Client: I want to understand what makes a nanobody better or worse against a HAD hydrolase-like protein from Campylobacterales, possibly one domain of a longer chain. The target sequence is: MINIENIKNIIFDFDGVILDSVELKTQSFAELFKEFTKNKVQELVKYHIQNCGISRYHKIQYFFENILCEEISDKEILNYAKLYSQLTKEKI
The starting nanobody, our first template, is: QVQLVESGGGLVQAGGSLRLSCAASGSISSILDMGWYRQAPGKERELVAAISTDDGDTYYADSVKGRFTISRDNAKNTVYLQMNSLKPEDTAVYYCAADVGDTPDPYWGQGTQVTVSS

Structure prediction before any mutation:
């Protein structure tokens, strides 16, 4: 089992290693929110890795409400989830 | 084009259960998510539950968590909403929705009435 510290080292020590050591879904989250601050997106990636049993809808909600401290509507969550699914399909 | 056919609505006493069904047909391979929305008189249509067609991830509105369960039968392209412990405030027209990647709006079913009496 890869612990969180090893995952952090892989992500930061190897440009592009995110693609090799992390699921395509993790890459899709980073790409989905690429217009946001890198530090905030990295917090989401940590949350995603630590919480594999939590749905992507909840992860999107967490990003806005807990990481960005912004409100997000259910309609917006579903729109992002739709885009996330498209990005994941494209990487397969 | 996607066509959605809803069934399972009706009248039920508070504390009772209903199961809604939504069968999808047409260009179903393009569907990314399916879900259930509801609209009570005088209120905006609101999300109830959604399920991803690729991995089965689910989302529930806070008002229904623990009482409603969304599920999908991939072989039948059908989504279900199991509604338990129904309350009068669950009374609404329930709409099935299917989101396709390239459209701003989902496809909608015609709606099925759910009425919960006290």
């Amino acid at each position: 089992m890869i612990n969180i510290e090893n995952i952090k080292n892989i992500i930061f020590d190897f440009d592009g290693v995110i693609l090799d050591s992390v699921e395509l879904k993790t890459q899709s989250f980073a790409e989905l929110f690429k217009e946001f601050t890198k530090n905030k997106v990295q917090e989401l990636v940590k949350y995603h890795i630590q919480n594999c049993g939590i749905s992507r809808y909840h992860k999107i909600q967490y990003f806005f409400e807990n990481i960005l401290c912004e409100e997000i509507s259910d309609k917006e969550i579903l729109n992002y989830a739709k885009l996330y699914s498209q990005l994941t399909k494209e990487k397969i | 084009q996607v066509q959605l056919v809803e069934s399972g609505g009706g009248l039920v006493q508070a504390g009772g259960s209903l199961r809604l069904s939504c069968a999808a047909s047409g260009s179903i391979s393009s569907i990314l998510d399916m879900g259930w929305y509801r609209q009570a008189p005088g209120k905006e249509r609101e999300l109830v539950a959604a399920i991803s067609t690729d991995d089965g991830d689910t989302y529930y509105a806070d008002s229904v968590k623990g009482r409603f369960t969304i599920s999908r039968d991939n072989a039948k392209n059908t989504v279900y909403l199991q509604m338990n412990s129904l309350k009068p405030e669950d009374t609404a027209v329930y709409y099935c929705a299917a989101d396709v990647g390239d459209t701003p709006d989902p496809y909608w079913g015609q709606g099925t009435q759910v009425t919960v009496s006290s």
Where do the two meet?

Consultant: Mostly on target helices, at Lys25, Arg56, Tyr57, Gln61, Asp74, Ile77, Leu78, Ala81, Lys82, Ser85, Gln86 and Lys89, plus Ser55 in a loop. Positive charge is prominent there, and the nanobody faces it with acids. In the starting model, binder Asp33 in CDR1 and Asp54 in CDR2 form salt bridges with target Arg56, and Asp55 pairs with Lys25. Asp57 bonds to the backbone of Arg56, Tyr59 lies against Tyr57 and Asp74, and Leu32 covers the stretch from Lys82 to Lys89. CDR3 adds contacts to Lys82. Residue numbers simply count along each chain, so they don't follow an antibody numbering scheme.

Client: How solid is all this?

Consultant: Every structure and every binding effect we discuss comes from computation; none has been measured in a laboratory.

Client: Start with CDR1, then: tyrosine in place of Asp33. What does this mutant do?

Consultant: It is expected to be a weaker binder, so the template stays as it is. Asp33 has a salt bridge with target Arg56 and a hydrogen bond to Tyr57. With tyrosine, the model finds no reliable placement on the target, so there are no new contacts to weigh against the lost ones. A likely reason is that the aromatic ring is too bulky for this spot.

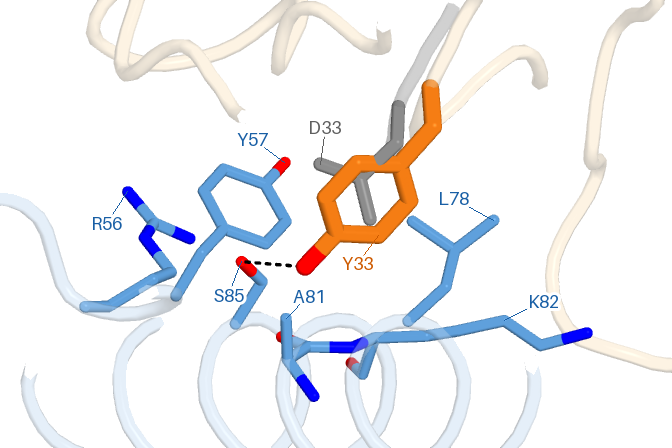
Tyrosine (orange) in place of binder Asp33 (gray), with target residues including Arg56, Tyr57 and Leu78 in blue. Only one of the repeated predictions is pictured each time, with dashes for its possible hydrogen bonds; the text counts only contacts that most of the models share.

Client: Next, CDR2, with serine in place of Asp55.

Consultant: Predicted binding is weaker, and the mutation is not kept. Asp55 forms a salt bridge with target Lys25. Serine is polar but uncharged, so it cannot make that pairing, and the mutant's pose is not dependable. Losing the negative charge opposite a lysine probably accounts for much of the drop.

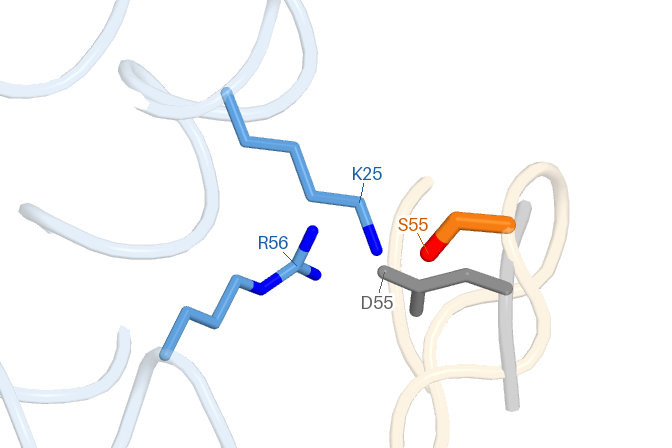
Serine in place of binder Asp55, near target Lys25 and Arg56.

Client: What about lysine in place of Tyr59, also in CDR2?

Consultant: Predicted binding is essentially unchanged, and the template keeps its tyrosine. Tyr59 packs against target Tyr57 and Asp74 and hydrogen-bonds to Asp74. Lysine still lies along both, reaches Ile77 too, and exchanges the hydrogen bond for a salt bridge with Asp74. Elsewhere, binder Asp33 loses its contacts with Arg56 and Tyr57. The gain and the losses may offset each other.

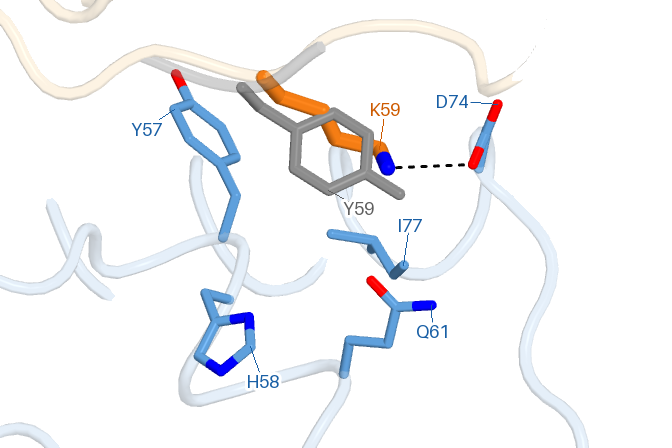
Lysine in place of binder Tyr59, with target residues including Tyr57, Asp74 and Ile77.

Client: Now a mutation that preserves charge: glutamate in place of Asp54.

Consultant: This one is expected to be a weaker binder, and the template is unchanged. Asp54 makes a salt bridge with target Arg56. Glutamate carries the same charge, yet the model cannot settle on a trustworthy pose for it. Since charge is the same, the extra length of the side chain is the likelier problem.

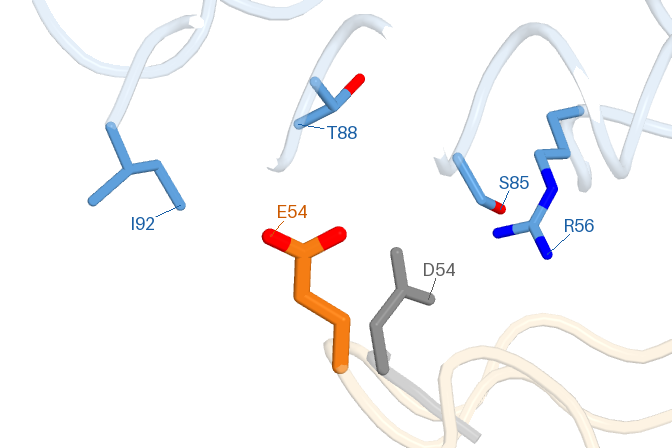
Glutamate in place of binder Asp54, with Arg56 and Ser85 among the target residues.

Client: Still in CDR2, consider alanine in place of Ser52.

Consultant: The mutant is expected to be a stronger binder, and it becomes the new template. Ser52 hydrogen-bonds to target Arg56. Alanine gives that up, and its backbone bonds to Tyr57 instead. Binder Asp33 also loses its salt bridge with Arg56 and its hydrogen bond to Tyr57. On contacts alone, that looks like a net loss, so they don't explain the improvement.

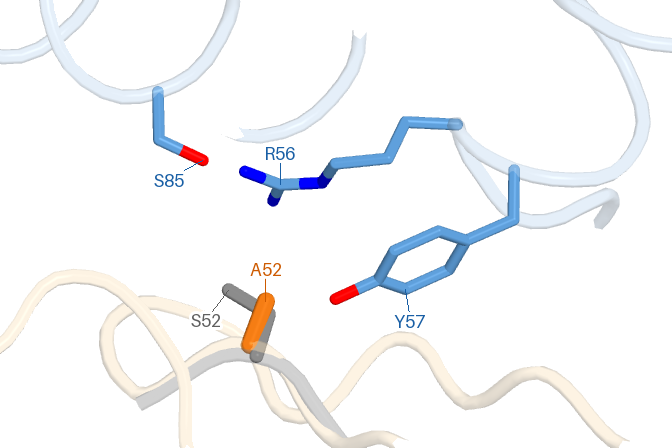
Alanine in place of binder Ser52, with target Arg56, Tyr57 and Ser85.

Client: So Ala52 is carried forward. On that template, try CDR3: serine in place of Asp102.

Consultant: No real change is predicted, and the template keeps Asp102. The aspartate only grazes target Gln86, and serine makes no lasting contact with the target at all. With so little at stake to begin with, a neutral result is unsurprising.

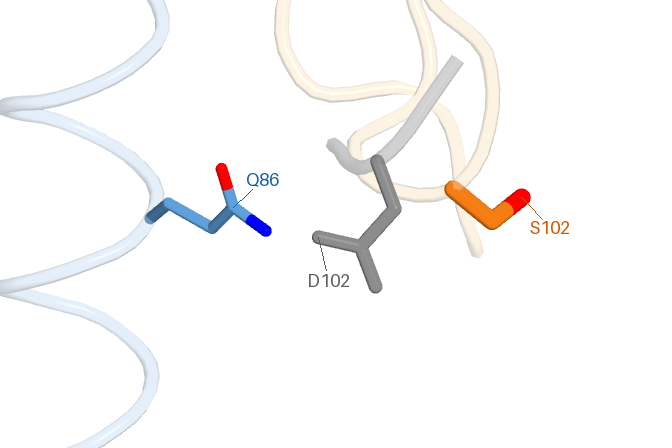
Serine in place of binder Asp102, near target Gln86.

Client: Back to position 59, this time with arginine in place of Tyr59.

Consultant: Predicted binding is much weaker, and the mutation is dropped. In the current template, Tyr59 packs on target Tyr57, Asp74, Ile77 and Leu78 and hydrogen-bonds to Asp74. The arginine mutant has no pose worth trusting. Positive charge alone is a poor explanation, because lysine was tolerated here, although on the earlier template. The contacts leave the difference unexplained.

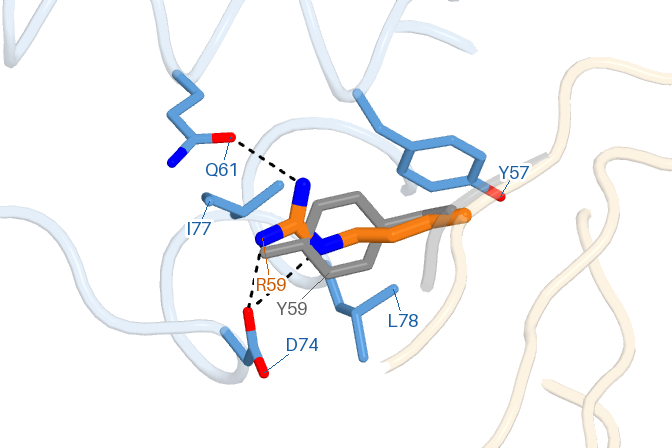
Arginine in place of binder Tyr59, with target residues including Tyr57, Asp74, Ile77 and Leu78.

Client: What of asparagine in place of Leu32 in CDR1?

Consultant: It is expected to be a weaker binder, so Leu32 remains. The leucine packs on target Ser85 and Gln86. Asparagine keeps the touch on Ser85, loses Gln86 and picks up a hydrogen bond to Lys89, while binder Asp33 regains one to Tyr57. Those added polar bonds don't rescue the mutant, perhaps because a greasy side chain covers this surface better.

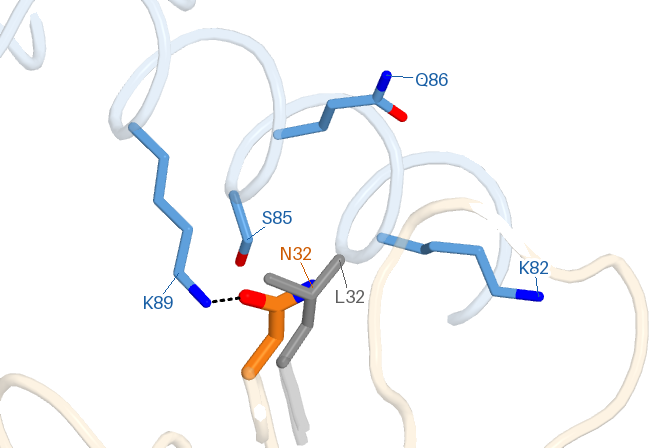
Asparagine in place of binder Leu32, with target Lys82, Ser85, Gln86 and Lys89.

Client: And asparagine in place of Pro104, in CDR3?

Consultant: Predicted binding stays about level, and the template does not change. Proline makes only slight contact with target Lys82, and asparagine does the same. The backbone of binder Gly101 gains a hydrogen bond to Gln86, without any visible benefit to the prediction. This position appears to sit at the margin of the interface.

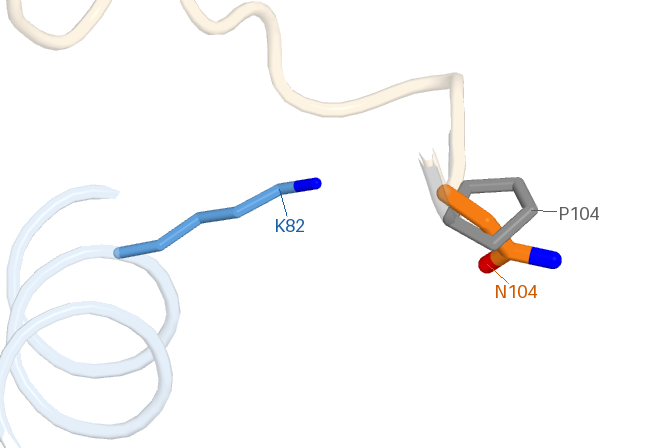
Asparagine in place of binder Pro104, near target Lys82.

Client: Let's go to the end of CDR2: tryptophan in place of Asp57.

Consultant: A much weaker binder is expected, and Asp57 stays. That aspartate is busy: it packs on target Ser55 and Tyr57, hydrogen-bonds to the backbone of Arg56 and forms a salt bridge with the Arg56 side chain. The tryptophan mutant yields no dependable pose. A large, uncharged ring cannot replace the salt bridge, which is probably part of the cost.

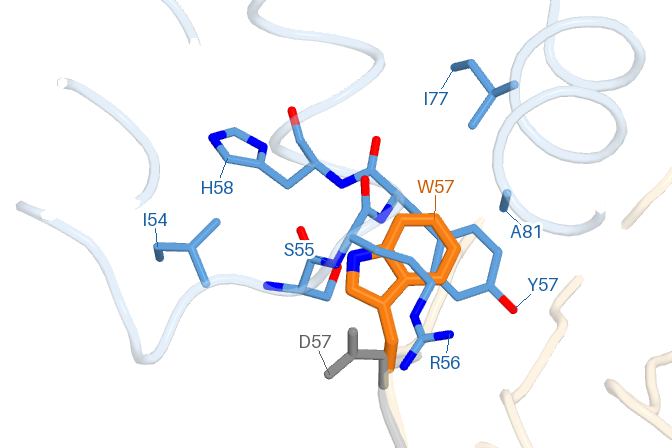
Tryptophan in place of binder Asp57, laid onto the earlier design's pose, with target residues including Ser55, Arg56 and Tyr57.

Client: Position 52 now holds alanine. What if we put aspartate in place of Ala52, facing all that positive charge?

Consultant: Predicted binding is much weaker, and alanine is retained. Ala52 contributes a backbone hydrogen bond to target Tyr57. With aspartate, the model no longer gives a reliable pose, even though Arg56 is close by. An acid is evidently not welcome everywhere near that arginine; here, the larger, charged side chain may simply not fit.

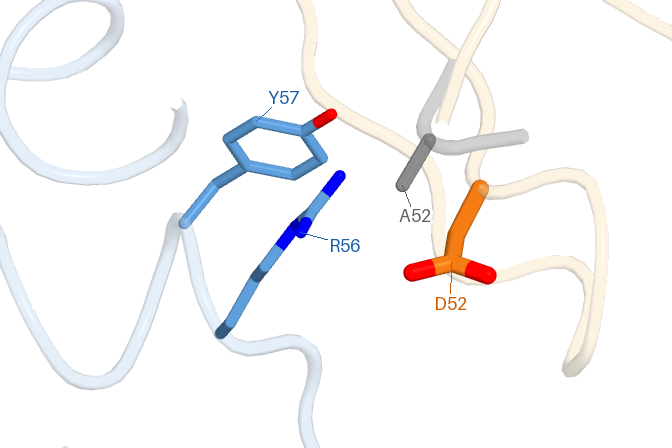
Aspartate in place of binder Ala52, with target Arg56 and Tyr57.

Client: Then asparagine in place of Asp55, which is close to the original in shape.

Consultant: The mutant is expected to be a far weaker binder, and the template holds. In this template Asp55 forms salt bridges with both Lys25 and Arg56 of the target. Asparagine is nearly the same size but neutral, and its placement is uncertain. Together with the earlier serine result, this suggests that the charge itself matters at position 55.

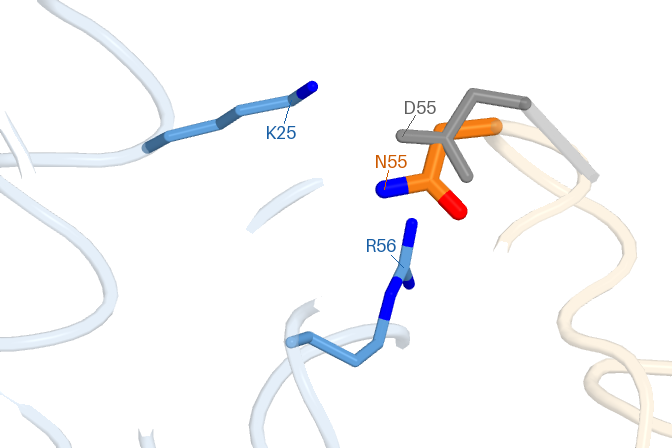
Asparagine in place of binder Asp55, laid onto the earlier design's pose, near target Lys25 and Arg56.

Client: Could a different aromatic work at position 57, say tyrosine in place of Asp57?

Consultant: Predicted binding again falls a long way, and the aspartate is kept. The same contacts are at risk: packing on target Ser55 and Tyr57, the bond to the backbone of Arg56, and the salt bridge with its side chain. Tyrosine has a polar hydroxyl, but no confident arrangement emerges. Like tryptophan, it lacks the negative charge that suits Arg56.

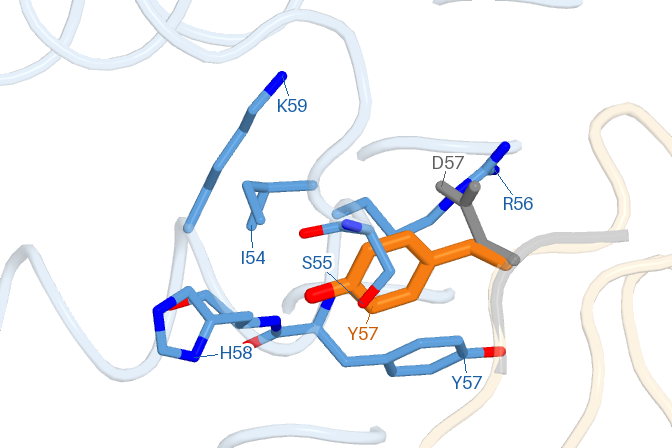
Tyrosine in place of binder Asp57, laid onto the earlier design's pose, with target residues including Ser55, Arg56 and Tyr57.

Client: Another for position 52: valine in place of Ala52, which stays nonpolar.

Consultant: This mutant is expected to be a much weaker binder, and Ala52 survives again. Alanine's backbone bond to target Tyr57 has no trustworthy counterpart in the valine model. Valine adds only a little bulk and no charge, so the likely inference is that space is tight here.

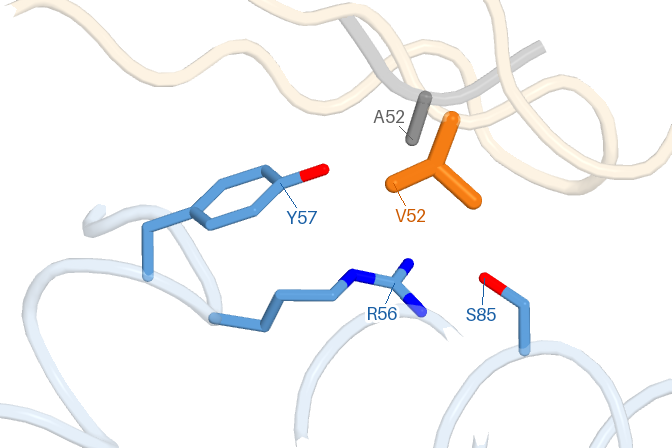
Valine in place of binder Ala52, with target Arg56, Tyr57 and Ser85.

Client: In CDR3, how about serine in place of Gly101?

Consultant: Predicted binding is about the same, and glycine stays in the template. Gly101 lightly touches target Lys82 and Gln86; serine lightly touches Gln86 and Lys89. The backbone bond from binder Ala52 to Tyr57 disappears in this model, yet the prediction barely registers it. One faint set of contacts seems to replace another.

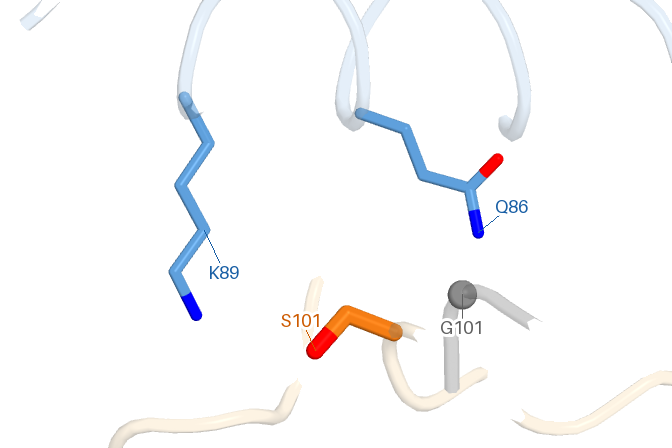
Serine in place of binder Gly101, near target Gln86 and Lys89.

Client: Return to position 33, with glutamine in place of Asp33.

Consultant: This is expected to be a far stronger binder, and it becomes the template, now carrying both Gln33 and Ala52. Since the serine-to-alanine change, Asp33 has had only a marginal contact with target Tyr57. Glutamine packs on Tyr57, hydrogen-bonds to it, and bonds to the backbone of Leu78 as well. A longer, neutral, polar side chain probably suits this spot better than a short acid.

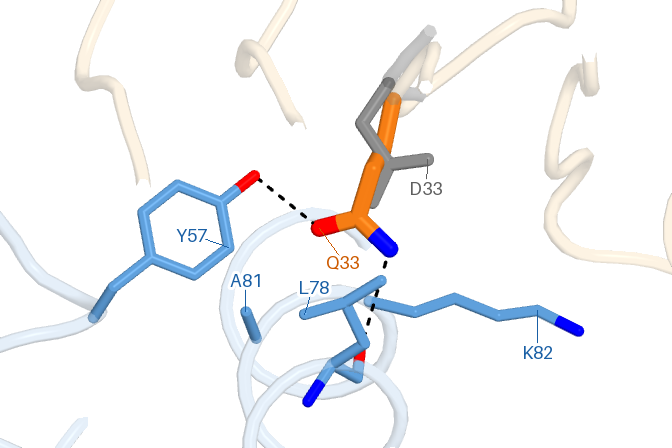
Glutamine in place of binder Asp33, with target Tyr57, Leu78, Ala81 and Lys82.

Client: With that template, what does glutamine in place of Ser29, early in CDR1, do?

Consultant: No meaningful shift is predicted, and Ser29 is kept. The serine lies at the fringe, just meeting target Lys89. In the glutamine mutant, the backbone at this position forms a hydrogen bond to Lys89. The new side chain itself adds no recorded contact, which fits the flat result.

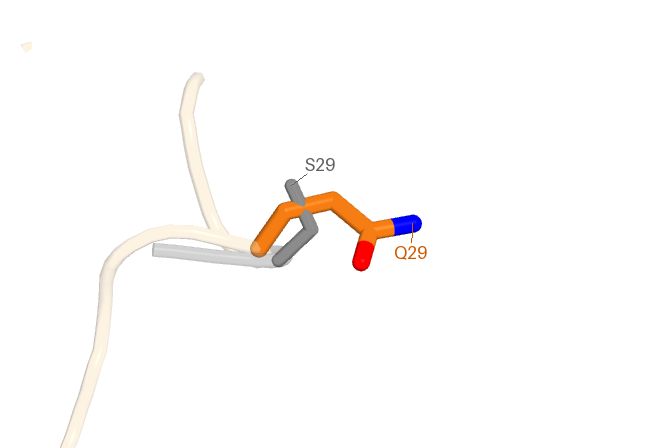
Glutamine in place of binder Ser29, with no target residue close enough to be drawn.

Client: And alanine in place of the same Ser29?

Consultant: Here too, predicted binding is level with the template, which is left alone. The backbone again bonds to target Lys89, just as with glutamine. Two quite different side chains give the same picture, so the side chain at position 29 probably matters little.

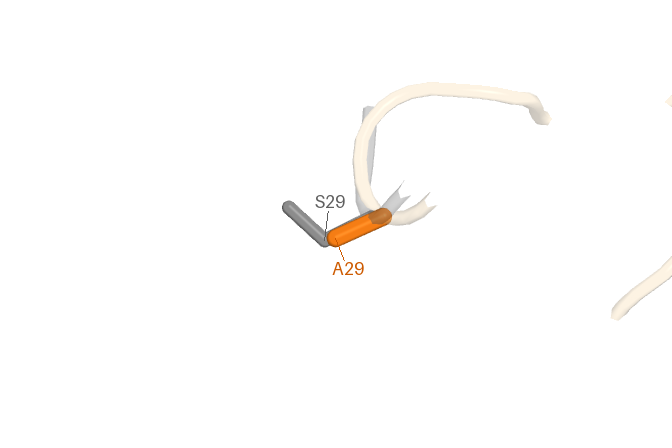
Alanine in place of binder Ser29, with no target residue close enough to be drawn.

Client: One more question on position 33: tryptophan in place of Gln33.

Consultant: Predicted binding is much weaker, so Gln33 stays. The glutamine's packing on target Tyr57 and its hydrogen bonds to Tyr57 and the Leu78 backbone have no reliable replacement in the tryptophan model. As with tyrosine earlier, a big aromatic ring is probably too large here.

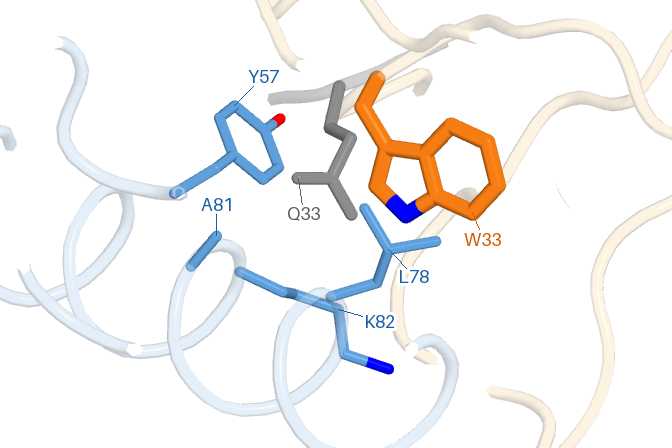
Tryptophan in place of binder Gln33, with target Tyr57, Leu78, Ala81 and Lys82.

Client: Which design comes out on top?

Consultant: The template carrying glutamine at 33 and alanine at 52, which is expected to bind far more strongly than the starting nanobody. Its sequence is: QVQLVESGGGLVQAGGSLRLSCAASGSISSILQMGWYRQAPGKERELVAAIATDDGDTYYADSVKGRFTISRDNAKNTVYLQMNSLKPEDTAVYYCAADVGDTPDPYWGQGTQVTVSS

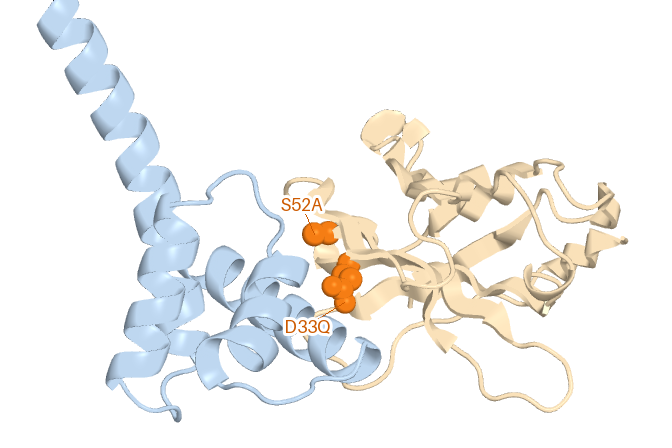
The whole final complex, with the target in pale blue, the binder in pale orange, and the side chains that differ from the start, Gln33 and Ala52, as orange spheres.

Client: So what does this target want from a binder?

Consultant: The predictions favor acids in CDR2 facing the positive patch. Asp54 pairs with target Arg56, Asp55 with Lys25 and Arg56, and Asp57 with Arg56. Neutral replacements at 55 and aromatic ones at 57 are predicted to hurt, and at 54 even the longer acid does. It pays to keep aspartate at all three.

Charge is not a universal answer, though. Position 33 favors glutamine, which can engage Tyr57 and the Leu78 backbone, while tyrosine and tryptophan are best avoided. Position 52 favors alanine: serine is predicted to be weaker, and valine and aspartate much weaker, so small and nonpolar is the safest reading.

Leucine at 32 is preferred over asparagine, which suggests a nonpolar side chain against Ser85 and Gln86. At 59, tyrosine serves well against Tyr57, Asp74, Ile77 and Leu78. Lysine matches it on the starting template, but arginine is much weaker on the later one, so any rule about positive charge there remains open.

Client: And the remaining positions?

Consultant: The mutations tried at 29, 101, 102 and 104 change little, so those edge positions look tolerant, at least of these substitutions. Leu47, Ala50, Asp99 and Thr103 also touch the target in the final model, but none has been varied, so their importance is untested. The general lesson is to match charge where the target offers a partner, respect tight spaces, and remember that a plausible contact does not guarantee a better prediction.